# Designing a minibinder for a tetratricopeptide repeat protein

The target is a tetratricopeptide repeat-domain-containing protein from Aspergillaceae.

Target sequence: MNSTLQCSTQGGPAISIFELLCQNRSKLMSGPNHVSSIDSIIELGNWYADRGKLAEAEVLYQHALQGYRGALGQYAVSSLETLDSLGIIYSAANKPDEARRMLFSALEGKLKVFGAEHRSTLMTAHNIGKFYADQGENR

Starting binder sequence: MTKLQKEFLKFALRLFFIGDKNIKIPEEEKKLLEKVVFANIKKYGKDPKYKKLRELAEKYLENGGSSKGLFDSDEEAEDEIEEIEDILD

All structures and effects here are computed, with outcomes drawn from comparing predicted interfaces rather than from measurements.

## 1. Position 7

What happens with alanine in place of the binder's Glu7, a first-helix residue that hydrogen-bonds to the target's His126? Computed binding goes down, so the starting design remains the baseline. Alanine only grazes His126, and the lost hydrogen bond is the likely cost.

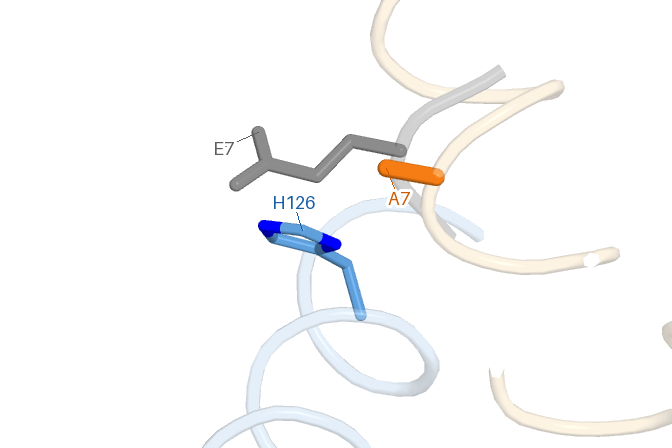
Alanine in place of Glu7 near His126, with the old side chain gray, the new one orange and target residues blue. The close-ups each come from a single predicted structure, whose polar contacts are dashed; the description keeps to bonds found in a majority of the models.

## 2. Positions 29 and 32

In the binder's second helix, Glu29 salt-bridges to the target's Arg100 and touches Phe104, while Leu32 rests on the target's Glu108 and Leu111. How do histidine in place of Glu29 and isoleucine in place of Leu32 fare?

This variant is expected to be a much weaker binder. Histidine keeps both neighbors but loses the salt bridge, and isoleucine trades Leu111 for the target's Leu107. Several first-helix contacts with His126 also disappear. Either replacement could be responsible.

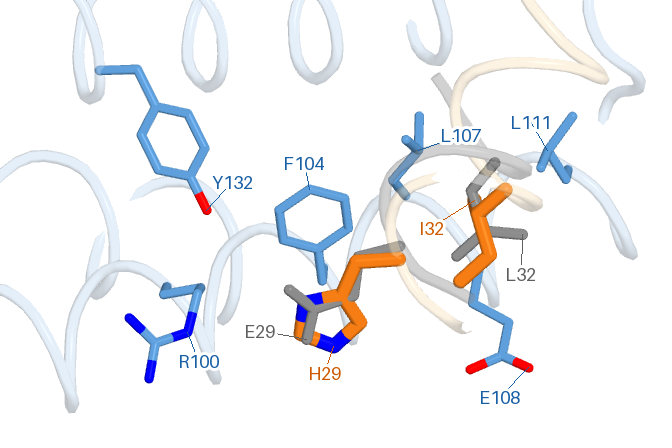
Histidine in place of Glu29 and isoleucine in place of Leu32, with target Arg100, Phe104, Glu108 and Leu111.

## 3. Positions 7 and 20

What about arginine in place of Glu7, the partner of the target's His126, plus alanine in place of Asp20, a binder loop residue that brushes the target's Gly136?

The pair is predicted to be deleterious. Arginine hardly reaches His126, and alanine finds no steady partner. Both replacements at position 7 give up the hydrogen bond, suggesting that it matters, though the loop change may contribute here.

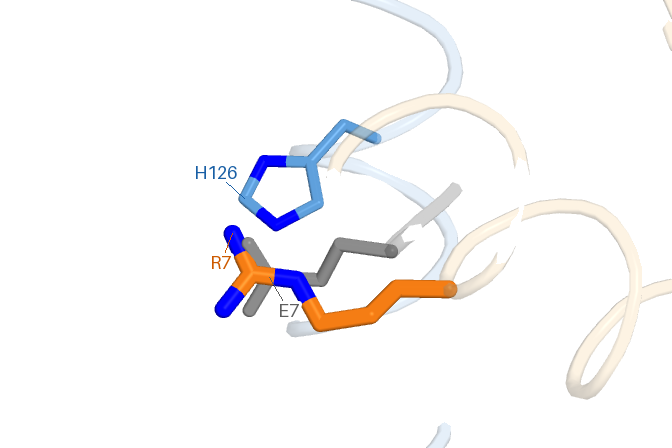
Arginine in place of Glu7, beside target His126.

## 4. Position 22

Asn22, in the binder's loop, lightly touches the target's Arg139. What does leucine in its place do?

It is expected to hurt. Leucine makes no lasting contact, and the binder's neighboring Ile23 leaves the target's Gln135. A hydrocarbon side chain probably offers little to this charged neighbor.

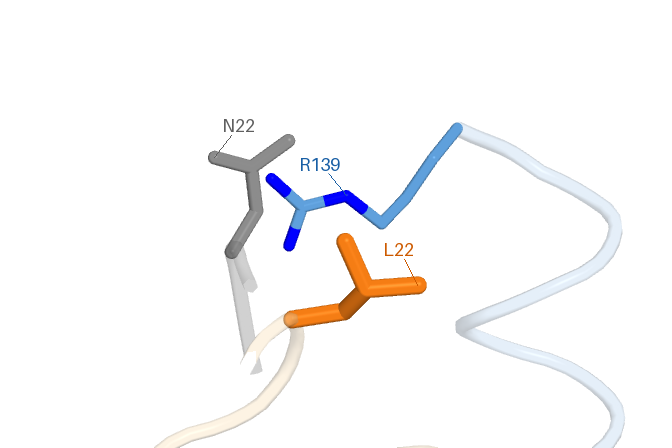
Leucine in place of Asn22, with target Arg139.

## 5. Positions 22 and 29

Suppose aspartate goes in place of both Asn22, near the target's Arg139, and Glu29, which meets the target's Arg100 and Phe104. Which way does the prediction move?

Computed binding goes up, and this variant becomes the baseline. Asp22 lies against Arg139, forming a salt bridge and a backbone hydrogen bond. The shorter Asp29 keeps both the Arg100 salt bridge and the Phe104 contact. The added charge pair is a plausible explanation, but neither replacement is tested alone.

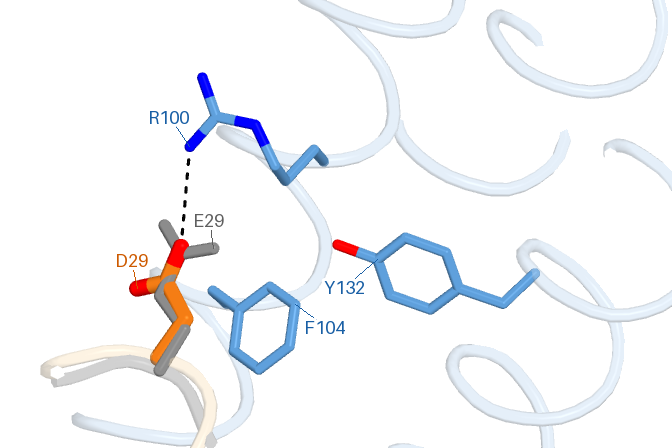
Aspartate in place of Glu29, with target Arg100, Phe104 and Tyr132.

## 6. Positions 36 and 40

In the second helix, Val36 sits against the target's Ala125, and Asn40 hydrogen-bonds to the backbone of the target's Ala116. What follows from leucine in place of each?

The variant is expected to be a weaker binder. Leu36 contacts Ala116 instead, while Leu40, whose side chain cannot hydrogen-bond, just skims the target's Leu122. Some first-helix contacts shift too. Extra bulk, the missing bond or both may be the cause.

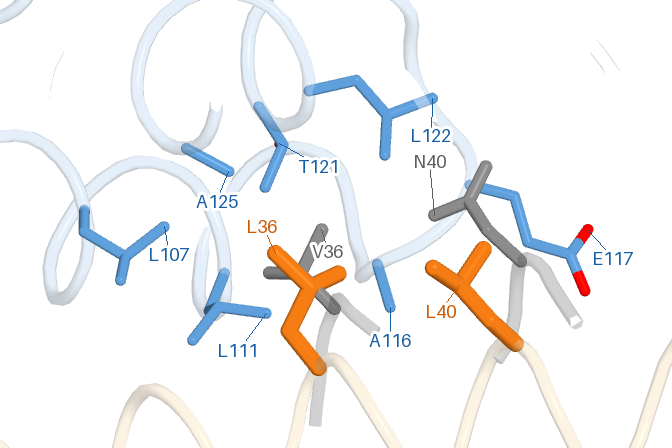
Leucine in place of Val36 and Asn40, with target Ala116, Leu122 and Ala125.

## 7. Positions 4 and 22

The binder's Leu4 covers the target's Leu122, Met123 and His126, and Asp22 pairs with the target's Arg139. What is the effect of valine in place of Leu4 and isoleucine in place of Asp22?

Computed binding drops sharply. Valine reaches only His126, isoleucine loses Arg139, and the binder's Phe8 and Phe11 shed contacts. Reduced nonpolar coverage and the lost charge pair could both matter.

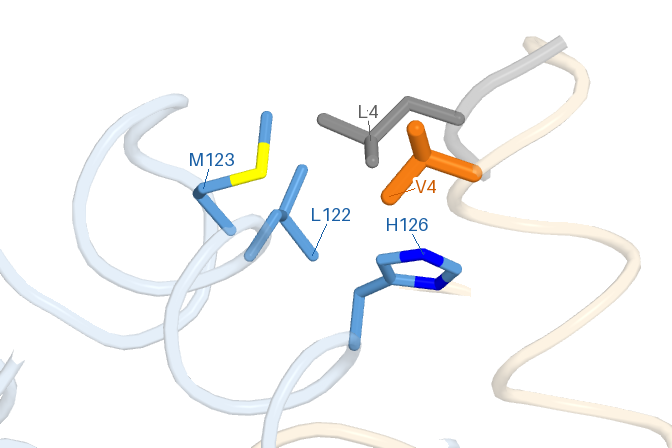
Valine in place of Leu4, with target Leu122, Met123 and His126.

## 8. Position 36

How does the binder respond to alanine in place of Val36, which contacts the target's Ala125?

The replacement is predicted to be strongly deleterious, and no reliable bound arrangement emerges. Removing two methyl groups may leave a gap. Together with the leucine variant, this hints that valine's size suits the site.

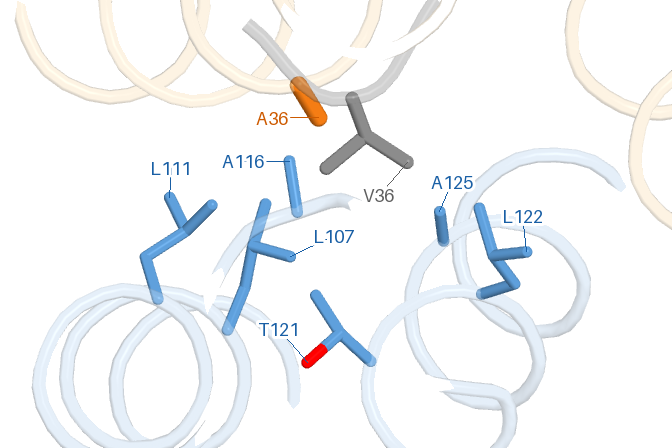
Alanine in place of Val36, among target Leu107, Leu111 and Ala125.

## 9. Positions 15 and 29

The binder's Leu15 leans on the target's Tyr132, while Asp29 engages the target's Arg100 and Phe104. What comes of isoleucine in place of Leu15 and alanine in place of Asp29?

They are expected to hurt considerably, and the binder's placement becomes uncertain. Alanine cannot form a salt bridge, and isoleucine's branching near the backbone may suit the first helix less well. These possibilities cannot be separated.

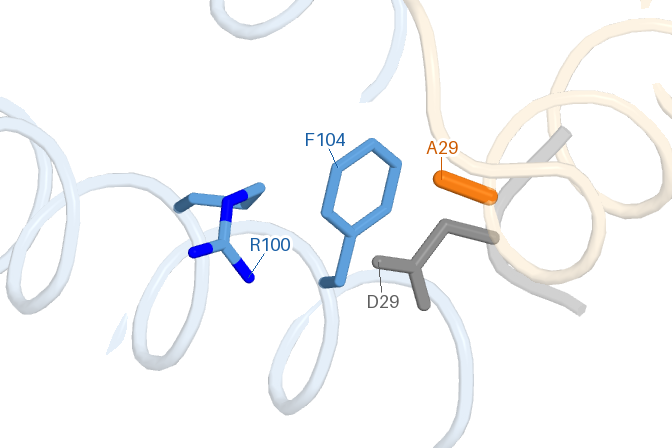
Alanine in place of Asp29, with target Arg100 and Phe104.

## 10. Positions 25 and 43

Ile25 in the binder's loop touches the target's Phe104 and Tyr132, and Lys43 in the second helix salt-bridges to the target's Glu117. What if glutamate goes in place of Ile25 and isoleucine in place of Lys43?

Computed binding falls steeply. Glu25 gains a salt bridge to the target's Arg100 and a hydrogen bond to Tyr132, but leaves Phe104. Ile43 still touches Glu117, without the charge pairing. The new polar bonds apparently cannot offset the losses.

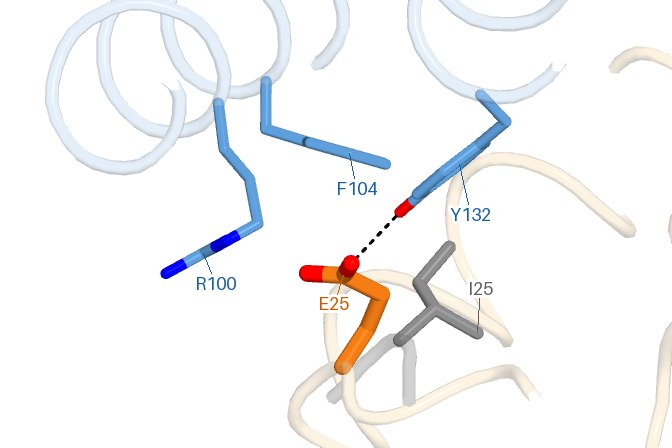
Glutamate in place of Ile25, with target Arg100, Phe104 and Tyr132.

## 11. Positions 11 and 32

The binder's Phe11 spans the target's His126, Gly129, Lys130 and Ala133, and Leu32 meets the target's Glu108 and Leu111. How do arginine in place of Phe11 and tyrosine in place of Leu32 compare?

A far weaker binder is expected. Arg11 retains only Gly129 and Lys130, while Tyr32 keeps its neighbors and adds the target's Leu107. Positive charge beside Lys130 may be unfavorable, as may tyrosine's bulk.

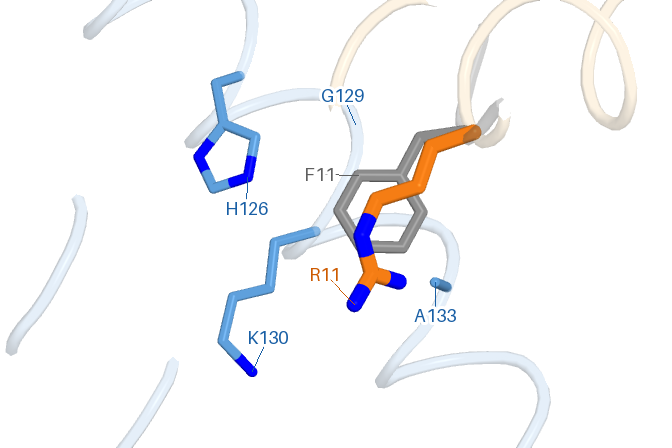
Arginine in place of Phe11, with target His126, Gly129, Lys130 and Ala133.

## 12. Positions 8 and 39

The binder's Phe8 lies on the target's Leu122, Ala125 and His126, while Ala39 scarcely reaches the target's Ala116 and Glu117. What do leucine in place of Phe8 and glutamate in place of Ala39 bring?

The combination is predicted to be beneficial and becomes the baseline. Leu8 keeps only Ala125, and Glu39 settles against Ala116. The binder's Val36 and Tyr44 gain contacts with the target's Leu107 and Glu117, respectively. The second helix may sit better, though neither replacement can take sole credit.

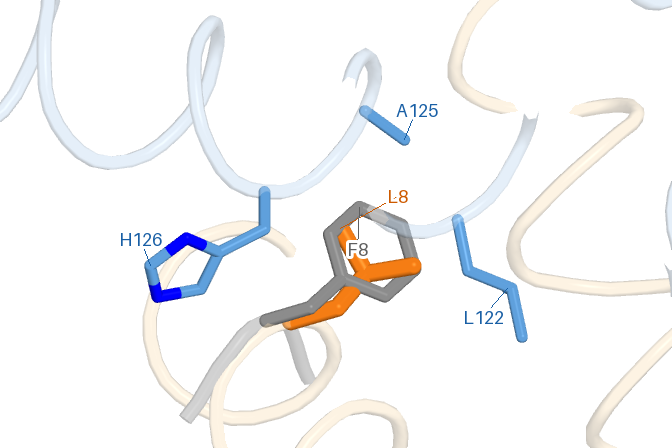
Leucine in place of Phe8, with target Leu122, Ala125 and His126.

## 13. Position 32

The binder's Leu32 now contacts the target's Phe104, Glu108 and Leu111. What does arginine in its place do?

Computed binding goes down substantially. Arginine keeps Phe104 and forms a salt bridge with Glu108, but loses Leu111, and several other contacts vanish. Leucine's particular nonpolar shape seems preferable, consistent with the isoleucine and tyrosine variants.

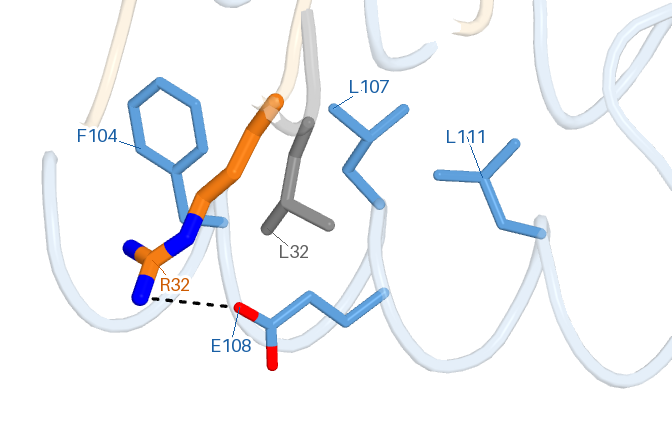
Arginine in place of Leu32, with target Phe104, Glu108 and Leu111.

## 14. Position 25

What about lysine in place of the binder's Ile25, which touches the target's Phe104 and Tyr132?

It is expected to hurt badly. Lysine keeps only Tyr132, and the binder's Glu7 loses its hydrogen bond. Both charges tried here abandon Phe104, suggesting that this aromatic patch prefers a nonpolar partner.

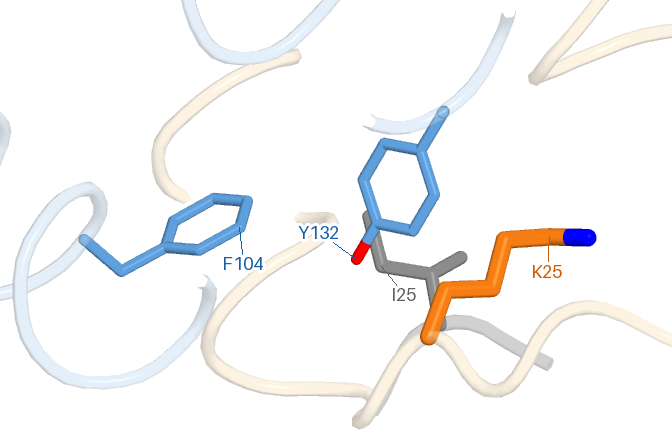
Lysine in place of Ile25, with target Phe104 and Tyr132.

## 15. Positions 15 and 33

The binder's Leu15 contacts the target's Tyr132, and Leu33 rests on the target's Ala125 and Ile128. How do threonine in place of Leu15 and alanine in place of Leu33 fare?

They are predicted to be highly deleterious, leaving no dependable model of the complex. Both remove nonpolar bulk, which may weaken the interface or the binder's own fold.

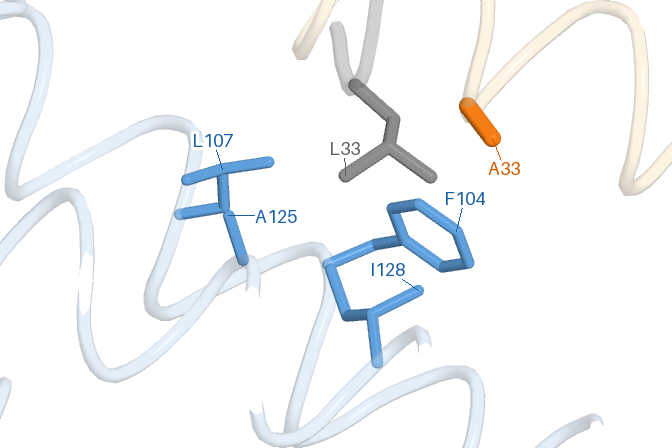
Alanine in place of Leu33, with target Phe104, Leu107, Ala125 and Ile128.

## 16. Position 11

What happens with leucine in place of the binder's Phe11, which covers the target's His126, Gly129, Lys130 and Ala133?

The variant is expected to be a stronger binder and is carried forward. Leucine keeps every neighbor except Ala133. The contacts do not explain the gain, though a smaller, uncharged side chain may fit more comfortably.

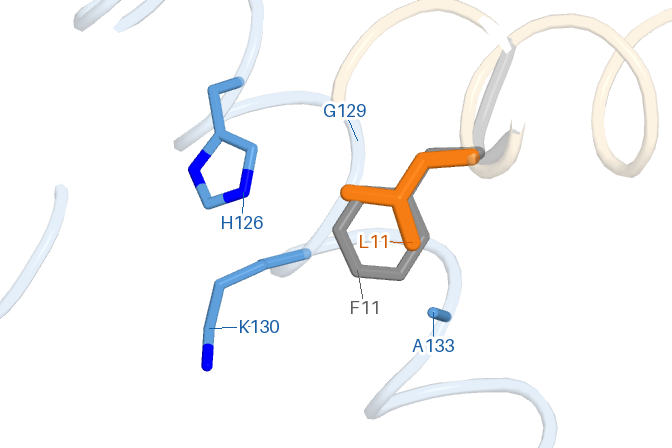
Leucine in place of Phe11, with target His126, Gly129, Lys130 and Ala133.

## What the target wants

The best design carries Leu8, Leu11, Asp22, Asp29 and Glu39. Its interface is confidently modelled, and its predicted binding is far stronger than at the start.

Final binder sequence: MTKLQKELLKLALRLFFIGDKDIKIPEEDKKLLEKVVFENIKKYGKDPKYKKLRELAEKYLENGGSSKGLFDSDEEAEDEIEEIEDILD

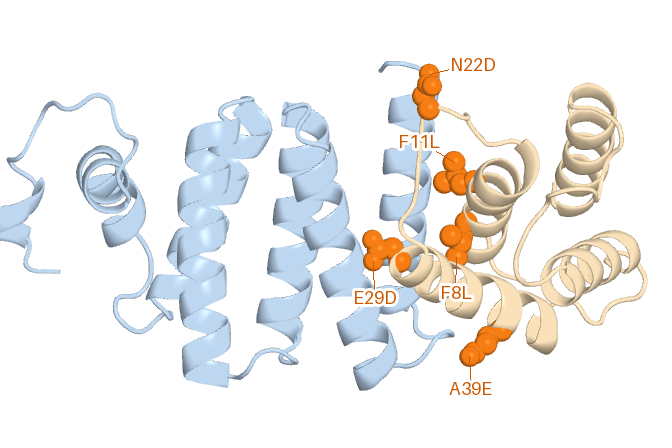
The final complex, with the target pale blue, the binder pale orange and changed side chains as orange spheres.

The predictions favor medium-sized nonpolar side chains across the target's helices. In the binder, that means leucines at 4, 8 and 11 along the target's stretch from Leu122 to Lys130, and Leu15 and Ile25 against the target's Tyr132. The binder's Leu32, Leu33 and Val36 cover the target's Phe104, Leu107, Leu111, Ala125 and Ile128. Single replacements support positions 11, 25, 32 and 36 most directly.

Around this core, they favor polar partners: an acid at binder position 29 for the target's Arg100, Asn40 for the target's Ala116 backbone, and Lys43 for the target's Glu117, all inferred from paired replacements. Glu7 and Asp22 also appear worth keeping, although their bonds are not among the final model's main contacts.

They disfavor charges at binder positions 25 and 32, even with a new salt bridge, as well as nonpolar residues at 22 and shrinking Val36 to alanine.